# Designing a Minibinder for the Right Origin-Binding Protein

The target is the right origin-binding protein of Serratia, possibly a single domain of it.

Target sequence: MFITKVIEELLAWVEESGFNEKLTVEMLSEKSGYSRGHIQKAFKDETGMTFGSYVRGRKLIRAAFMLKATNLSISDIIKALNFQSYQSFERAFRKQFRTSPMQYRKSKSWDVSSAIPLLFLDGIPEHRYVHLPKFFRRFRGWR

Starting binder: EEEEELTEEELKEAQIILLAWAEDLNSLFKAMMKGKGKFSPELEEQYKRFMKALRRFKRLRRRGADNEEIEEALEELGEAADELFEMIQEAQQ

Computed backbone of the complex, before any changes:
Amino acid sequence: MFITKVIEELLAWVEESGFNEKLTVEMLSEKSGYSRGHIQKAFKDETGMTFGSYVRGRKLIRAAFMLKATNLSISDIIKALNFQSYQSFERAFRKQFRTSPMQYRKSKSWDVSSAIPLLFLDGIPEHRYVHLPKFFRRFRGWR
Amino acid sequence: EEEEELTEEELKEAQIILLAWAEDLNSLFKAMMKGKGKFSPELEEQYKRFMKALRRFKRLRRRGADNEEIEEALEELGEAADELFEMIQEAQQ
């Protein structure tokens, strides 16, 4: 899928944001110069996801890393990533990772493989989801 | 070894994918510092190498560097990120 320069710049901005502040469609509209409706449609057409779903998925991936590598409470994680409530976070986390946040923290494996499909990977390869490890494989051997 | 150059579209995608990955790792390491995780000197040194590569990549993107320079920066950042992630995983066992 072809990504316009506008959407590319918006994606880079989102990824650099840190998610410590709420990201709004109004901000997309202002940065792109397009109406809210127009930019939301363009974002979905070009990325395959609504802006809201994209941001939520990215926040959940970061939450999964924090659960595995830190002793932060779930409450602290929710606050750091601007989730509205424990209930909304747990529901979204279970949908994406098929386990509760607490059970995920206790598990031995780092299963972040479900996060990769959020980004433009036409035909997900059988690349290992344990690590994103061979960054070069995605650019050389997947075609 | 045979290398195939990335198309313009592939290079755009690669930049965003790697940026997302690198920002996830950076956010994780910062959270580990806040969560009082234990850091070996080797892990801290790798984080510095990773951050240097990430900052260079971001700088080149902002300046509109040519594709060859961007590809080299992507390669360097990808290798640094892979190593950092492996070391973080090992530290959690």

The site combines a charged patch (target E8, E15, E16, R58 and R62) with a largely nonpolar one (target F65, M66, A69 and W110). The three-helix binder initially meets it mostly through helix 1. All structures and binding outcomes here are computed predictions, untested by experiment.

## 1. L28->N + E79->F

The L28->N + E79->F change is predicted to hurt binding severely. Binder L28, in helix 1, rests against target F65, A69 and W110, whereas binder E79, in helix 3, has no stable contact. The candidate finds no reliable pose. A polar amide probably suits that nonpolar patch poorly, although either mutation could be responsible.

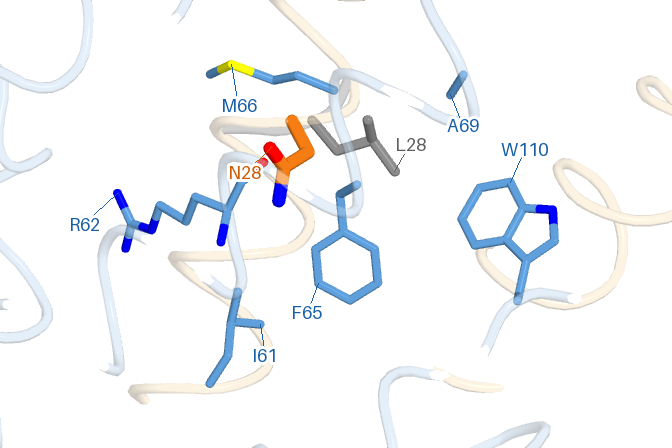
L28->N laid onto the earlier pose near target F65, A69 and W110, with the old side chain gray, the new one orange and target residues blue. Here and below, any dashes link polar atoms that lie close in one sampled model; a bond that most other predictions lack is treated as absent in the text.

## 2. S27->N + M32->L + E79->H

Predicted affinity falls relative to the best design so far. In helix 1, binder N27 keeps serine's contact with target R62, and L32 adds target T70 to A69. Binder H79 reaches target F139. However, the binder shifts, separating its I16 from target A12 and its W21 from target F65. These nonpolar losses may outweigh the gains.

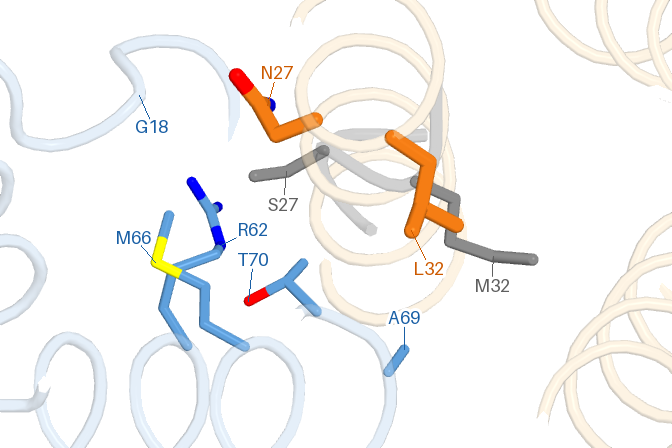
M32->L and S27->N beside target R62, A69 and T70.

## 3. R61->W + L74->I

This candidate is dropped, with weaker binding predicted. Binder R61, in helix 2, forms a salt bridge with target E8. Tryptophan lies against target E8 and A12 but cannot pair charges, a plausible cost. Binder E9 also loses its hydrogen bond to the backbone of target I3. Position 74, in helix 3, makes no lasting contact with either side chain.

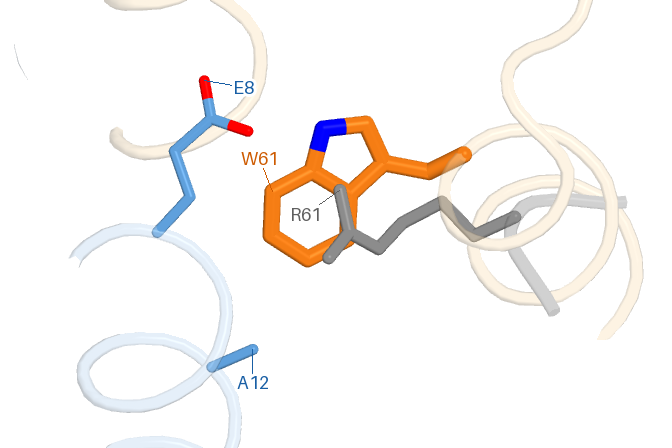
R61->W beside target E8 and A12.

## 4. E9->K + Q15->G

Our model estimates that these helix 1 mutations leave binding about the same. Lysine gives up binder E9's contact with target F2, and both E9 and K12 lose their hydrogen bonds to the target's I3 backbone. Glycine removes only a glancing contact with target E8. This edge of the interface appears forgiving, but the starting design is kept.

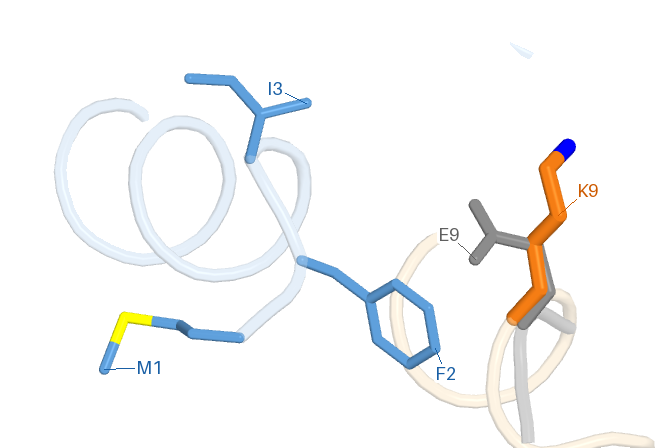
E9->K near target M1, F2 and I3.

## 5. R61->N + E79->N + Q92->Y

When these mutations enter the best design so far, predicted binding declines steeply. No dependable pose emerges. Asparagine lacks the charge and reach with which binder R61 pairs with target E8. Tyrosine adds bulk at the end of helix 3, where binder Q92 meets target A69 and W110. Neither effect can be separated from that of E79->N.

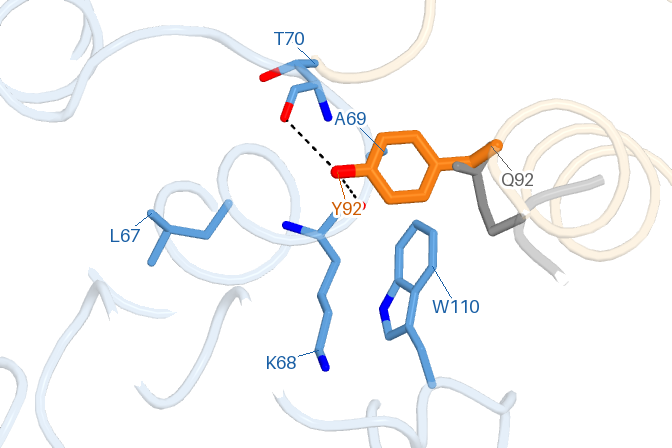
Q92->Y near target K68, A69 and W110.

## 6. E2->M + E9->D + Q92->Y

This change is predicted to be neutral for binding and is not carried forward. Binder position 2, in the opening loop, stays clear of the target. The shorter D9 still touches target F2 but loses the I3 hydrogen bond, while Y92 keeps target A69 and releases W110. Since tyrosine is tolerated here, candidate 5 more likely suffers from its asparagines.

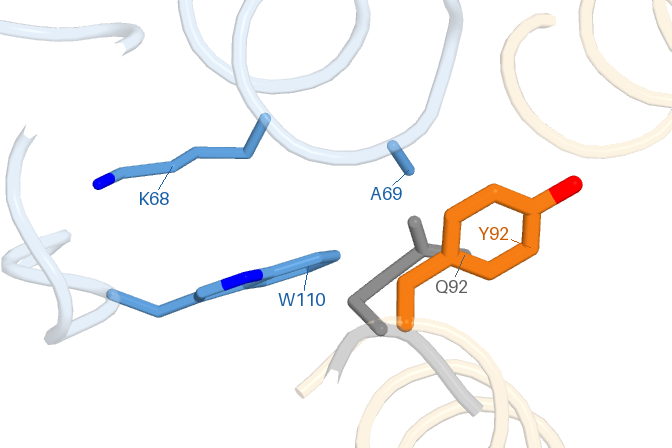
Q92->Y beside target K68, A69 and W110.

## 7. E1->P + A20->G + S27->A

Predicted affinity improves, making this the best design so far. Binder G20, in helix 1, loses alanine's contact with target E15 but keeps the backbone hydrogen bond to R58. Binder A27 still meets target R62, and P1 makes no stable contact.

The binder resettles, bringing its I17 against target W142 and its D24 away from the like-charged target E15. Smaller side chains may allow this adjustment, though no single mutation can be credited.

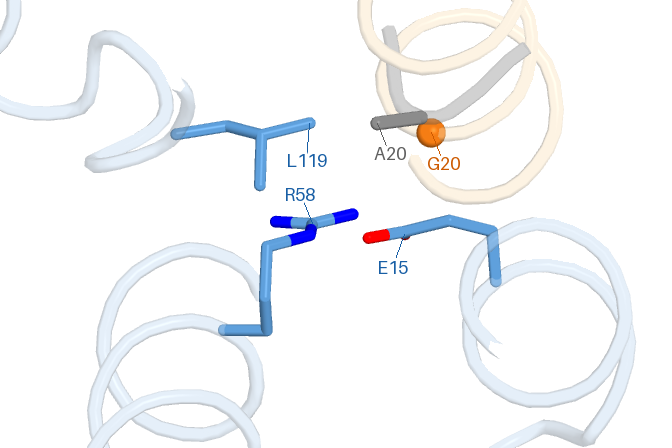
A20->G near target E15, R58 and L119.

## 8. D82->P + Q89->I

This helix 3 candidate is expected to bind worse and is set aside. Binder D82 touches target F139 and hydrogen-bonds to the backbone of R140 and G141. Proline touches target W142 instead, cannot make those bonds and may distort the helix. Binder I89 preserves glutamine's contact with target W110, but binder F85 leaves target F65.

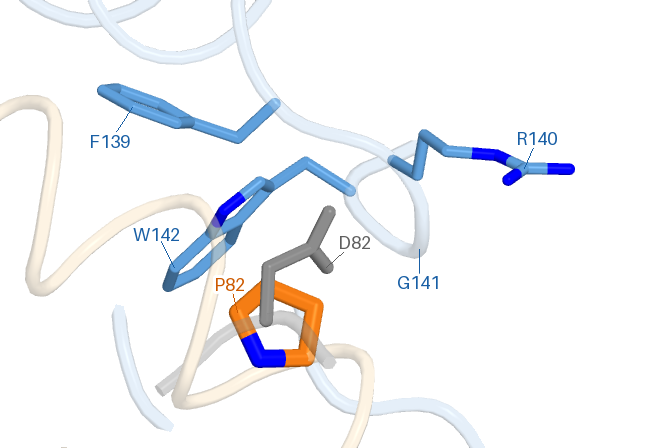
D82->P near target F139, R140, G141 and W142.

## 9. E23->D + Q92->T

Our model estimates that this pair greatly diminishes binding. Binder E23, in helix 1, lies against target E15 and E16, despite their shared charge. Aspartate holds that charge on a shorter arm, and threonine shortens the side chain facing target A69 and W110. Both favor helices less than the residues they replace, but without a credible pose the cause remains open.

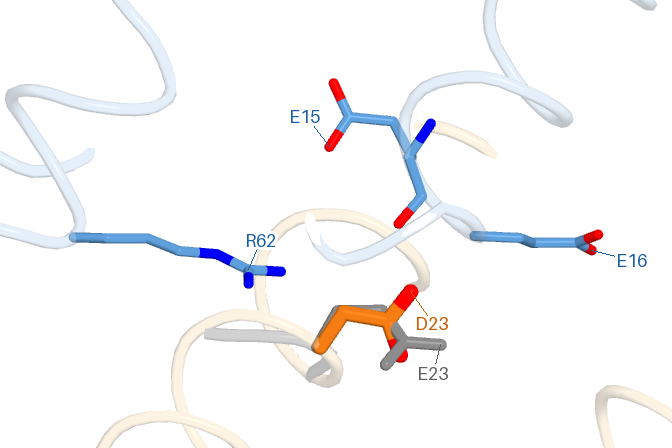
E23->D near target E15, E16 and R62.

## 10. D24->Y + L74->W

With these mutations introduced, predicted binding drops sharply. Binder D24, in helix 1, forms salt bridges with target R58 and R62 and touches F65. Tyrosine removes the charge and demands more room, probably the main reason that no trustworthy pose is found. Enlarging binder L74, which now touches target F135, may also contribute.

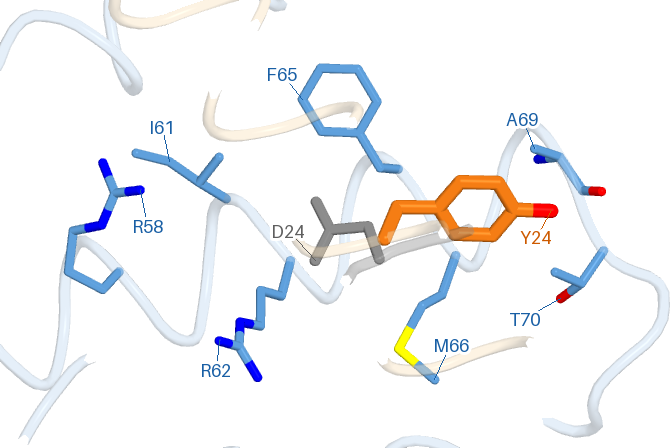
D24->Y near target R58, R62 and F65.

## 11. L25->V + Q92->S

This change is predicted to help binding and is carried forward in the best design so far. Binder position 25, in helix 1, has no persistent contact before or after. The small S92 keeps target A69 but releases W110.

The pose moves: binder E4 gains a salt bridge with target R128, E10 also meets R128, and L6 reaches target H131. Binder I17 and L18 leave target W142 and F136, respectively. The benefit may come from this repositioning, since the mutated residues gain no contacts themselves.

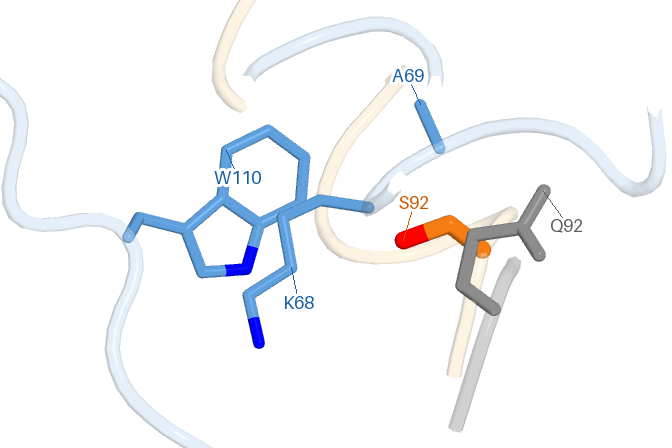
Q92->S beside target K68, A69 and W110.

## 12. E2->Q + I16->Y + L28->D

Predicted affinity is greatly diminished, and the candidate has no convincing pose. Binder I16, in helix 1, fits against target E8, L11 and A12, where tyrosine may be too large. Binder D28 would put a charge against target F65, M66 and A69, a likely penalty. Binder E2 has no stable contact to lose.

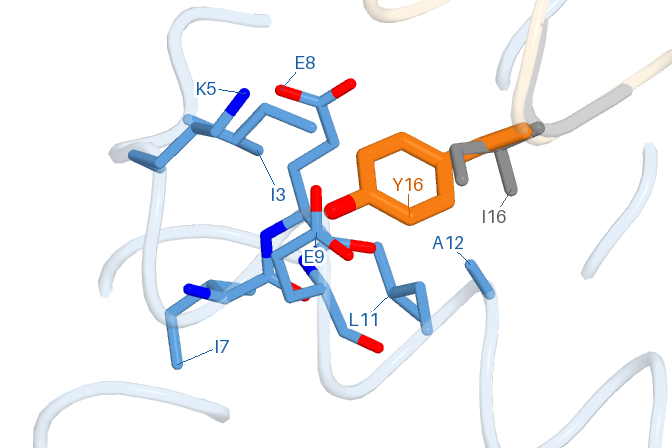
I16->Y laid onto the earlier pose near target E8, L11 and A12.

## 13. I17->A + E23->G + Q89->V

This candidate is discarded, with poorer binding predicted. Binder I17, in helix 1, covers target F120, L132 and P133, whereas alanine touches only F136. Binder G23 abandons target E15 and E16 and merely grazes R62, while V89 retains target W110. The binder shifts and loses its E4 salt bridge to target R128. Removing side-chain bulk from helix 1 plausibly loosens the fit.

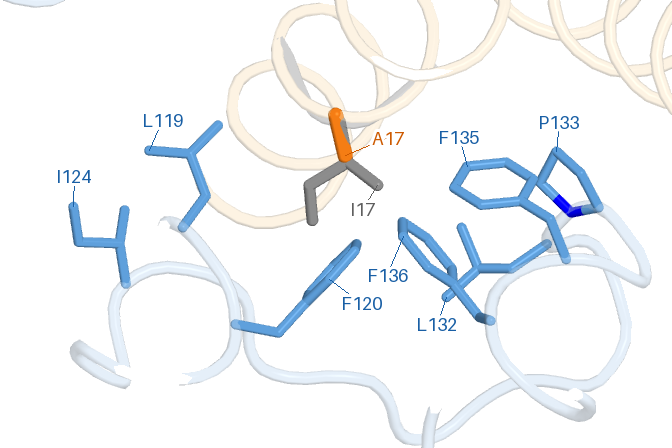
I17->A near target F120, L132, P133 and F136.

## 14. E13->F + L19->N + L28->V

Our model estimates a large loss of binding from these helix 1 mutations. Binder F13 firms up glutamate's faint contacts with target F120 and I124. However, N19 loses leucine's contacts with target A12, E15 and E16, and V28 exchanges target M66 for T70. In the shifted pose, binder I16 leaves target E8 and A12. The aromatic gain apparently cannot offset these losses.

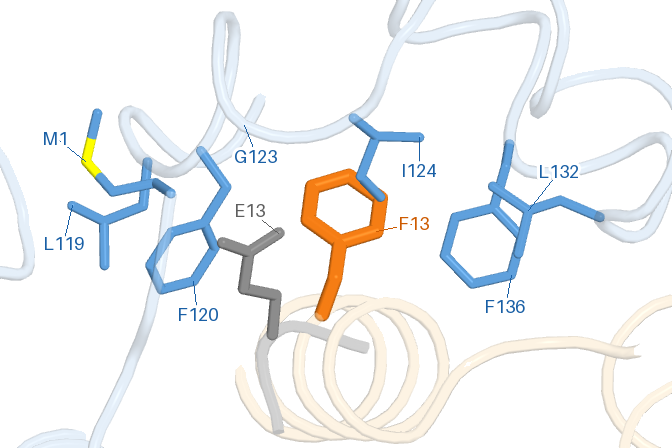
E13->F near target F120 and I124.

## 15. E13->Q + W21->F + E23->F

When this trio is introduced, predicted binding declines markedly. Binder W21, in helix 1, spans target F65, P133, F135 and F136, but the smaller phenylalanine reaches only F65 and F135. Binder F23 keeps target E16 and loses E15, while Q13 meets target F120. Binder K12 and I16 also lose target I3 and E8, respectively. Reduced aromatic coverage is one likely contributor.

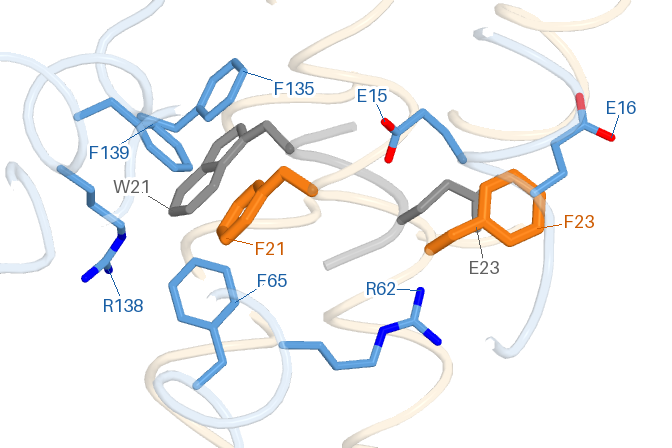
W21->F and E23->F near target E15, E16, F65 and F135.

## 16. L28->Y + M32->H

This change is predicted to hurt binding badly. Binder Y28 keeps target F65 and A69 but trades M66 for W110, and H32, like methionine, only brushes the target. The pose shifts, breaking binder E4's salt bridge to target R128 and pulling binder I17 and L18 off target P133. The larger ring may displace helix 1.

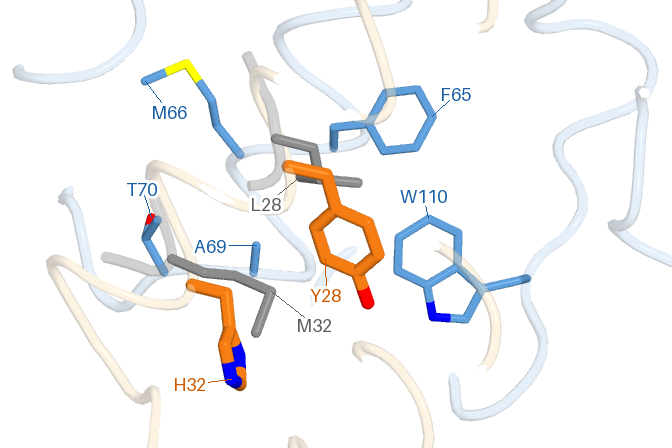
L28->Y and M32->H near target F65, M66, A69 and W110.

## What the target wants

Candidate 11 is best overall, combining E1->P + A20->G + L25->V + S27->A + Q92->S. Its modelled interface is confident, and its predicted binding far exceeds the starting design's.

Final binder: PEEEELTEEELKEAQIILLGWAEDVNALFKAMMKGKGKFSPELEEQYKRFMKALRRFKRLRRRGADNEEIEEALEELGEAADELFEMIQEASQ

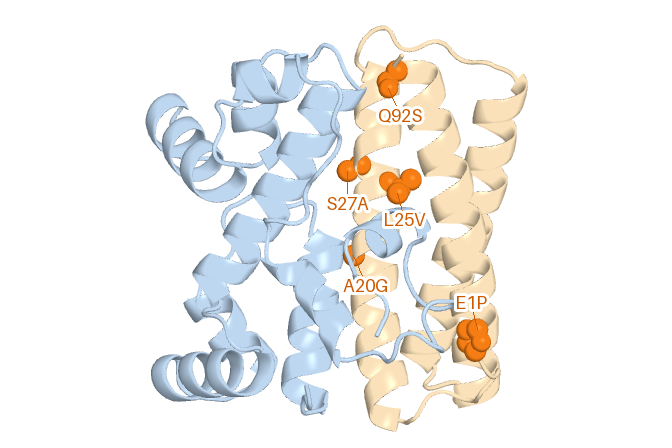
The final complex, with the target pale blue, the binder pale orange and side chains that differ from the start as orange spheres.

Every candidate combines mutations, so preferences at single positions are inferences. The predictions favor a nonpolar face on helix 1: binder I16 and L19 around target A12, I17 against target F120, L132 and P133, and a broad W21 ring among target F65, F135 and F136. Leucine appears best at binder position 28, since all candidates with polar, charged, smaller or larger replacements fare far worse.

They also favor complementary charges: binder D24 with target R58 and R62, binder R61 with target E8 and E9, and binder E4 and E10 with target R128. In helix 3, binder D82 hydrogen-bonds to the target backbone and F85 meets target F65, W110 and F135. Small side chains suit binder positions 20, 27 and 92, while position 9 tolerates change.

The predictions argue against shrinking the nonpolar anchors, replacing salt-bridging residues with aromatic rings, putting proline in helix 3 or altering binder E23. They also discourage gaining a local contact at the expense of the fit along helix 1.